Nanobody variants against a bacterial reactive intermediate/imine deaminase

The surface this binder covers on the bacterial reactive intermediate/imine deaminase is built from helices and their adjoining loops. It mixes alanines, methionines and a tyrosine with the long, charged side chains of lysine, arginine and glutamate. The binder is a 124-residue nanobody that meets it through CDR2 and CDR3. All structures and binding effects here are computed, and none is measured.

Target sequence: MKKLIHTDHAPKALGPYSQAVLDGDTLFLSGQIGIEAETGKFVEGGVEAQTHRVLKNIAAVLEAAAMGMENIVKTTIYLASMEDFQKVNEIYSRYFVKNPPARATVEVARLPLGALVEIEAIARK

Starting nanobody: EVQLVESGGRLVRTGGSLRLSCAASGFTDEILLSGWFRQAPGKEREVVAAIDTLLELTWHADFVKGRFTISRDNAKNTVYLQMNSLKPEDTAVYYCAANTEPLVMRSRESYDYWGQGTQVTVSS

Backbone model:
Amino acid sequence: MKKLIHTDHAPKALGPYSQAVLDGDTLFLSGQIGIEAETGKFVEGGVEAQTHRVLKNIAAVLEAAAMGMENIVKTTIYLASMEDFQKVNEIYSRYFVKNPPARATVEVARLPLGALVEIEAIARK
Amino acid sequence: EVQLVESGGRLVRTGGSLRLSCAASGFTDEILLSGWFRQAPGKEREVVAAIDTLLELTWHADFVKGRFTISRDNAKNTVYLQMNSLKPEDTAVYYCAANTEPLVMRSRESYDYWGQGTQVTVSS
Repeated sequence: MKKLIHTDHAPKALGPYSQAVLDGDTLFLSGQIGIEAETGKFVEGGVEAQTHRVLKNIAAVLEAAAMGMENIVKTTIYLASMEDFQKVNEIYSRYFVKNPPARATVEVARLPLGALVEIEAIARK
Repeated sequence: EVQLVESGGRLVRTGGSLRLSCAASGFTDEILLSGWFRQAPGKEREVVAAIDTLLELTWHADFVKGRFTISRDNAKNTVYLQMNSLKPEDTAVYYCAANTEPLVMRSRESYDYWGQGTQVTVSS
């Protein structure tokens, strides 16, 4: 049976999706953009600030499932511009110190609400 | 490297309050995760509350929710546990713990550094 994961410490799901779905030992996290849970607004400070917020939102969802960043096995990074790759990568590395997950990074035509970065993740117990 | 010293444990009456302190020294700038654990006689050490400064998360176990609050004073390199509405079941040795990596907050294995413990005794 699938279990829907919810926390008030990450942006609310305002559409036909869940913040994450736990199926057995595997947690499938919806993509996160740089929005603060409390205000529903983008953080100030461009792609660097948005990347930090994205990763903190992912961490809040993981915690709601009693997991942490080390449980992530796969990430996908979606960028508004590949010119931001090095900035995003430097910040990302702070959150994955040991045994980093498998990763893909791509540039996309657009991201929701004009976001500069979006990251989705898969985690396992 | 990192050394942790707890203080503030003592005898209190049921319903009373107490604040525990955990002072860190050594390479304290690298501490990301801090937690409080407790061990009652004959029981396993269990996580009470945790705080992670990188992830900006705090967590409290259900058995203390609403009664205990973890906090951190970065300027003093000190982590606190404010304990209110104390019950005899809260009697235990309380340990401060920490780590320099962003690991699972609720897991004892996430914590490499430990204090020596401070006794809290709650009487009827």

Numbering runs sequentially along each chain, without an antibody scheme. Mutations are always in the binder, and each design is made from and compared with the incumbent, the best design so far.

1. W59H replaces a CDR2 tryptophan that rests against target E63. With this mutation, the binder is predicted to grip the target less well. The complex has no reliable pose, but the smaller imidazole may be unable to cover the glutamate as the indole does. The starting design remains the incumbent.

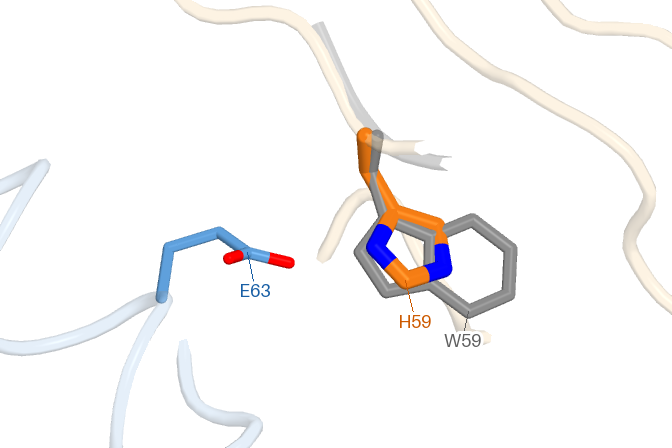
W59H beside target E63, with the old side chain gray, the new one orange and target residues blue. The close-ups each come from a single predicted structure, whose polar contacts are dashed; only those that persist from model to model count as bonds in the text.

2. E101Y changes a CDR3 glutamate that lies against target K98. Predicted binding goes up relative to the incumbent. The tyrosine contacts target V97, so an aromatic ring probably makes better use of this loop's nonpolar surface than a carboxylate, even with a lysine nearby. E101Y is carried forward.

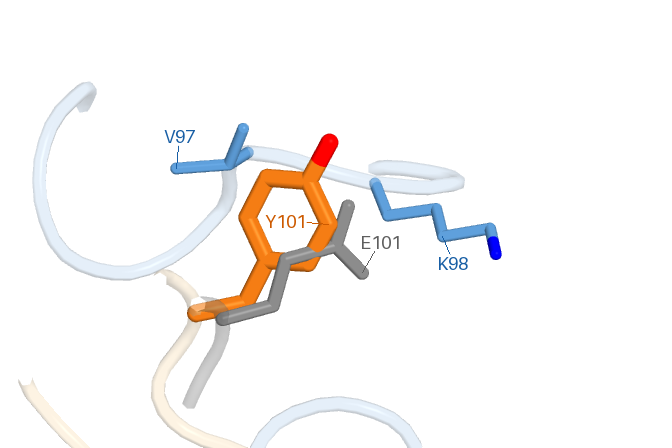
E101Y with target V97 and K98.

3. M105K puts a charge on a CDR3 position whose methionine only grazes target E63. Were the binder to take it on, the expected result would be a large loss of binding. No convincing pose emerges, so the cause is unclear, but a neighbouring acid is evidently not enough to make lysine welcome.

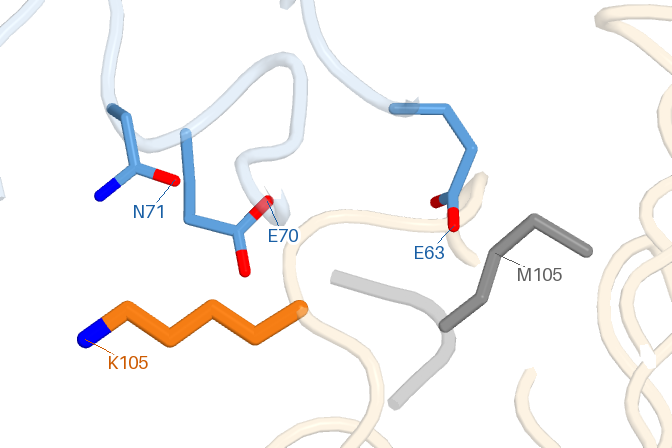
M105K laid onto the earlier design's pose, with target E63, E70 and N71.

4. L55F enlarges the CDR2 leucine that sits among target A59, M69 and Y95. Modelled binding trails the incumbent's by a wide margin. The ring keeps those partners and adds target K56, while binder L57 and M105 settle against target E63. However, binder E56 loses its salt bridge to target R53, and binder L54 and P102 leave target R94 and Y95, respectively. The extra bulk seems to shift the whole interface.

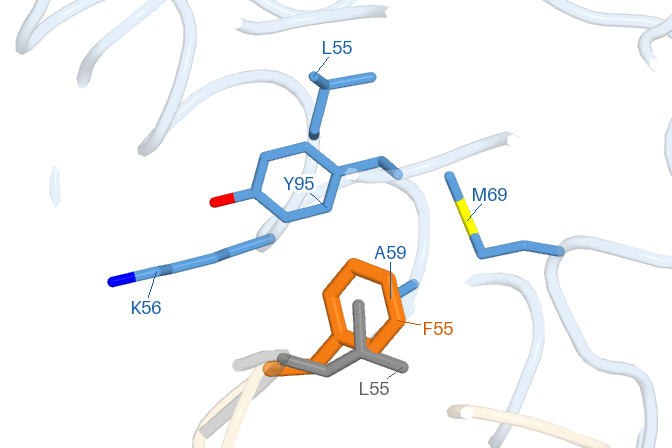
Binder L55F among target L55, K56, A59, M69 and Y95.

5. E56Y+P102T replaces the CDR2 glutamate that forms salt bridges with target R53 and K56, and the CDR3 proline that leans on target Y95. With this pair, the binder's predicted grip is far worse, and it cannot be placed with confidence. Lost charge pairing or a loosened CDR3 could each be responsible.

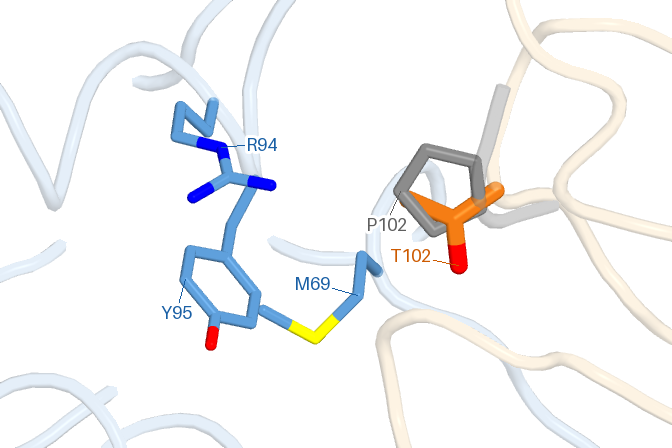
P102T with target M69, R94 and Y95.

6. L55F+L103Y makes two leucines aromatic: the first touches target A59, M69 and Y95, and the second, in CDR3, touches target E70. Computed binding is sharply down against the incumbent, with no dependable pose. L55F alone is already very costly, so this says little about L103Y.

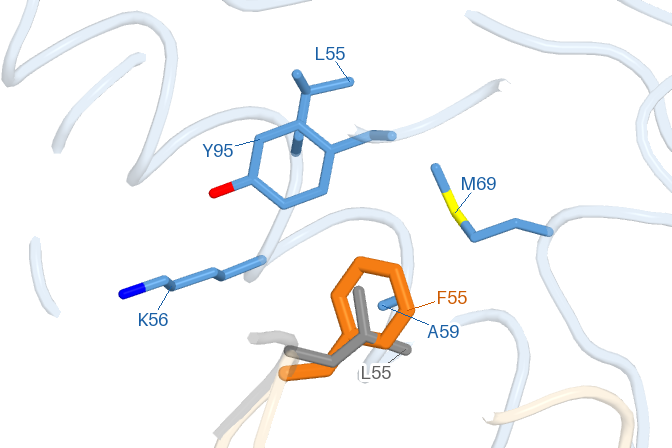
Binder L55F with target L55, K56, A59, M69 and Y95.

7. S110N alters a CDR3 serine that just brushes target E70. Adopting it would bring a large predicted loss of binding. The pose is uncertain, and so faint a contact does not explain the drop. Perhaps the small serine helps CDR3 hold its shape.

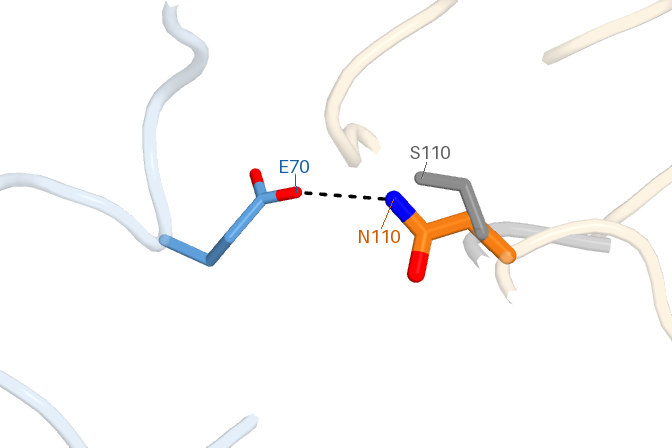
S110N beside target E70.

8. L57W swaps a CDR2 leucine lying over target A59 and A60 for tryptophan. The variant's predicted binding falls far behind the incumbent's, and its placement is unresolved. Alanines let a partner come close to the helix backbone, which plausibly leaves too little room for an indole.

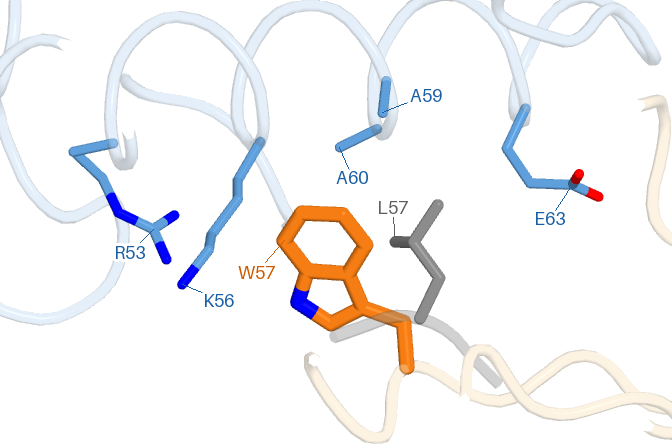
L57W laid onto the earlier design's pose, with target R53, K56, A59, A60 and E63.

9. L103Y+V104S changes adjacent CDR3 residues. The leucine contacts target E70, while the valine contacts target M67, G68 and E70 and makes a backbone hydrogen bond to that glutamate. With both mutations, the binder is predicted to grip better. The tyrosine still lies against target E70, and the serine keeps the backbone bond while giving up the valine's packing, which therefore looks dispensable. This comparison alone cannot apportion the credit, and the pair goes forward in the new incumbent.

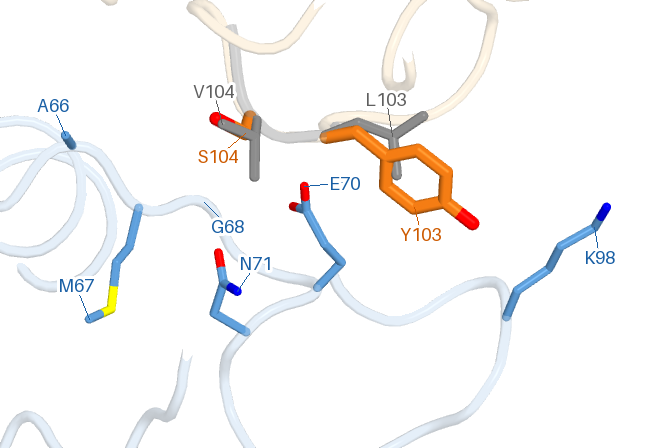
L103Y+V104S with target A66, M67, G68, E70, N71 and K98.

10. S104F+M105L replaces that serine, with its backbone bond to target E70, and the methionine now resting on target E63. Predicted binding is about level with the incumbent, which stays. The phenylalanine keeps the bond and spreads over target A66, M67 and G68, but the leucine scarcely reaches target E63, and binder W59 loses its packing there. Gains and losses may cancel.

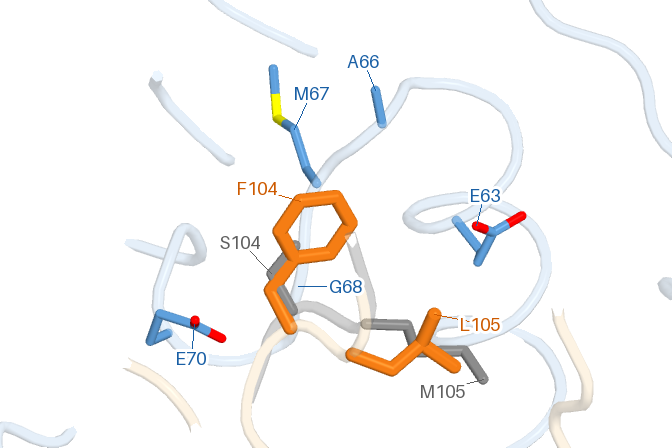
S104F+M105L with target E63, A66, M67, G68 and E70.

11. L55A trims the leucine lodged against target A59, M69 and Y95. Were the binder to carry it, modelled binding would suffer badly. The alanine only skims target K56 and A59, probably leaving the hydrophobic patch unfilled. Taken with L55F, this suggests a site sized closely to leucine.

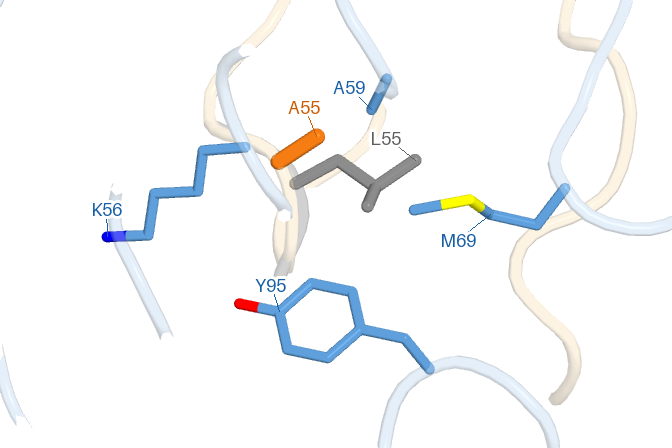
L55A with target K56, A59, M69 and Y95.

12. L57F puts a phenyl ring in place of the leucine covering target A59 and A60. Computed binding lags far behind the incumbent's, and there is no trustworthy pose to inspect. As with tryptophan, a rigid aromatic side chain appears to fit this stretch of helix poorly.

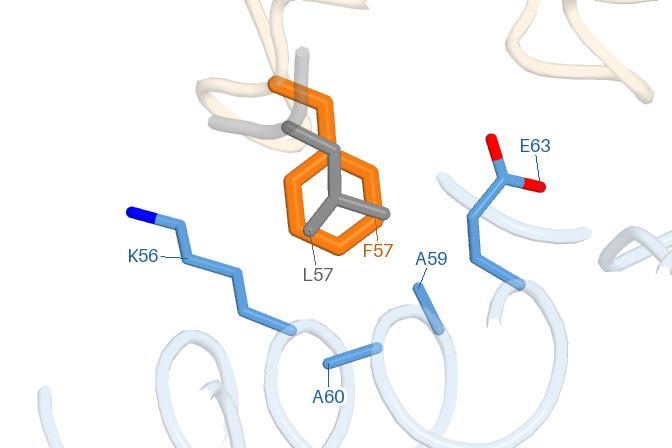
L57F with target K56, A59, A60 and E63.

13. S104N+M105I changes the serine bonded through its backbone to target E70 and the methionine against target E63. With these mutations, the binder is expected to hold the target far less well. No clear binding mode is found. Asparagine and beta-branched isoleucine could each disturb the local backbone, but their effects cannot be separated.

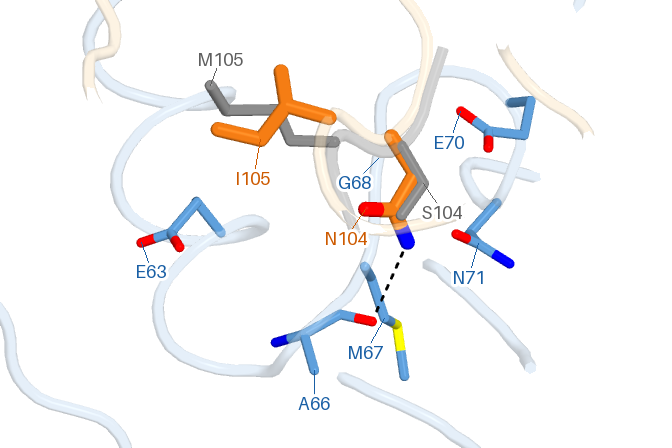
S104N+M105I with target E63, A66, M67, G68, E70 and N71.

14. Y103L returns the tyrosine lying against target E70 to leucine. Predicted binding rises, and this design becomes the incumbent. Leucine touches the same glutamate, so the contacts do not explain the preference. The binder now differs from design 2 only by V104S, which shows that the serine is favorable without the tyrosine, possibly because it lets the backbone settle more easily against target E70.

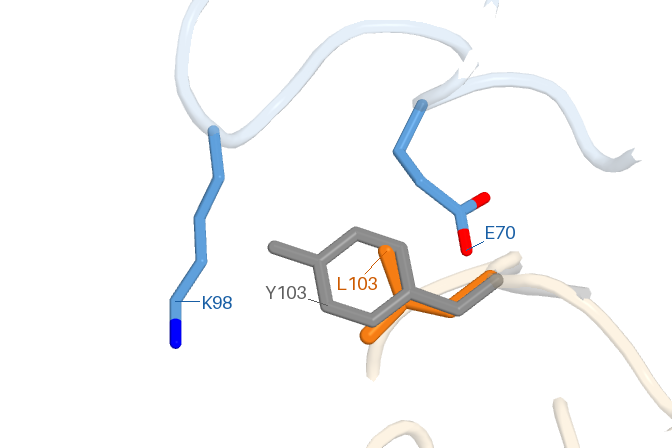
Y103L with target E70 and K98.

15. L54G+S104F removes a CDR2 side chain that contacts target R94 and Y95, and enlarges the serine whose backbone bonds to target E70. Taking on both would mean a severe loss of predicted binding. The phenylalanine again keeps the bond and covers target A66, M67 and G68, but the glycine merely grazes target K56. Binder L55 also slips off target M69, and binder W59 off target E63. Since S104F is tolerated in design 10, albeit with different neighbours, L54G is the likelier cause.

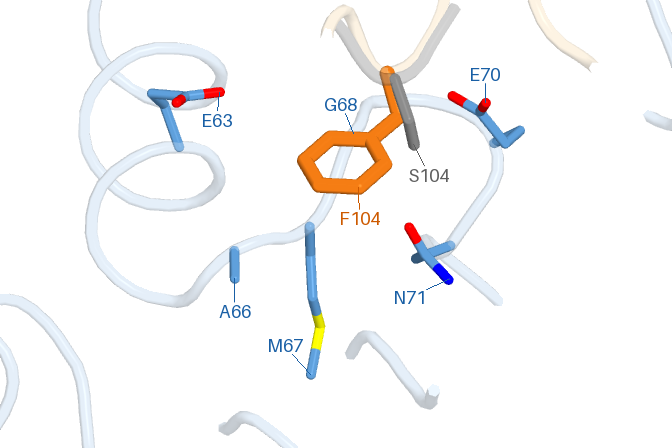
S104F with target E63, A66, M67, G68, E70 and N71.

16. S104T adds a methyl group to the serine that holds target E70 through its backbone. The variant's modelled binding falls short of the incumbent's. Threonine keeps that bond and even adds a hydrogen bond to the same glutamate, so the contacts do not account for the loss. Beta branching, which it shares with valine, may be slightly awkward for this loop.

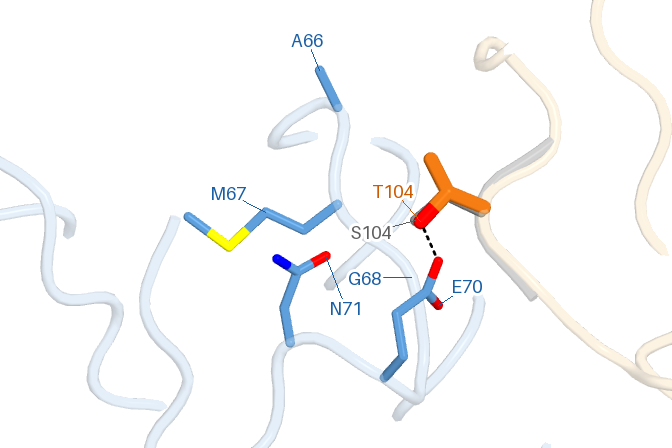
S104T with target A66, M67, G68, E70 and N71.

17. L54I substitutes an isomer for the leucine that meets target R94 and Y95. With it, the binder's computed grip is much weaker, and no pose is well supported. Size and hydrophobicity hardly change, so the position of the branch is probably what matters.

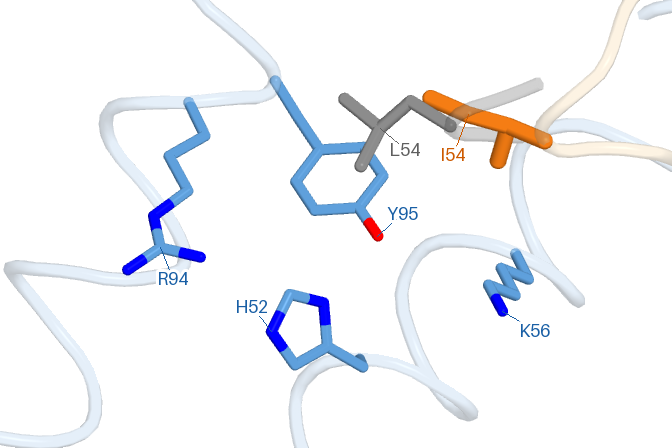
L54I with target H52, K56, R94 and Y95.

18. P102Y+S110Y places tyrosines at the CDR3 proline touching target Y95 and the serine at the fringe of target E70. Predicted binding drops steeply, and the incumbent stays. Without a reliable pose, a distorted CDR3 is only a guess, though it fits the losses in designs 5 and 7, which also alter these positions.

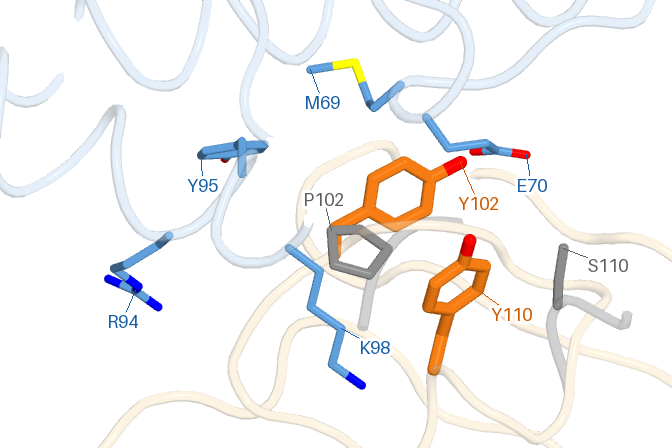
P102Y+S110Y with target M69, E70, R94, Y95 and K98.

The best overall is design 14, which carries E101Y+V104S relative to the start. It is predicted to bind far better than the starting nanobody, and its interface is modelled with confidence.

Final nanobody: EVQLVESGGRLVRTGGSLRLSCAASGFTDEILLSGWFRQAPGKEREVVAAIDTLLELTWHADFVKGRFTISRDNAKNTVYLQMNSLKPEDTAVYYCAANTYPLSMRSRESYDYWGQGTQVTVSS

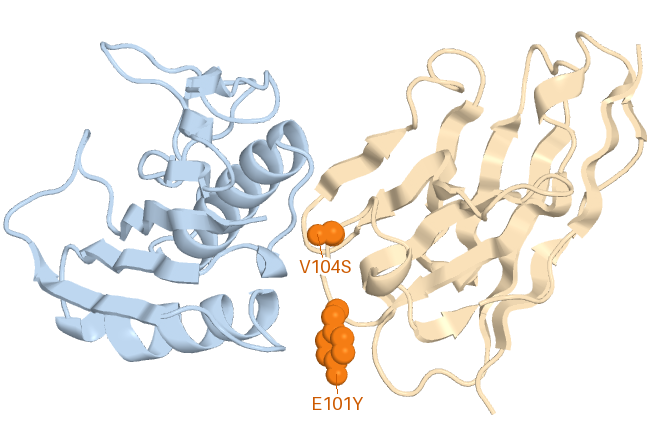
The whole final complex, with the target pale blue, the binder pale orange and the side chains that differ from the start as orange spheres.

Against this target, the predictions favor closely fitted leucines in CDR2: binder L54 on target R94 and Y95, binder L55 among target A59, M69 and Y95, and binder L57 over target A59 and A60. Polar contacts frame them. Binder E56 forms salt bridges with target R53 and K56, while target E63 takes packing and a hydrogen bond from binder W59, plus a salt bridge and a backbone hydrogen bond from binder R106. That arginine is never varied, and binder E56 never alone, so their case rests mainly on the modelled structure.

In CDR3, the predictions favor tyrosine at 101 against target V97 and K98, proline at 102 against target Y95, and leucine at 103 against target E70. Position 104 makes a backbone bond to that same glutamate, and serine suits it better than valine or threonine.

The changes to avoid in the binder are aromatic rings at 55 or 57, shortening L55, reshaping L54, histidine at 59, lysine at 105 and enlarging S110. Added contacts are a poor guide on this surface, since a side chain can gain partners while predicted binding falls.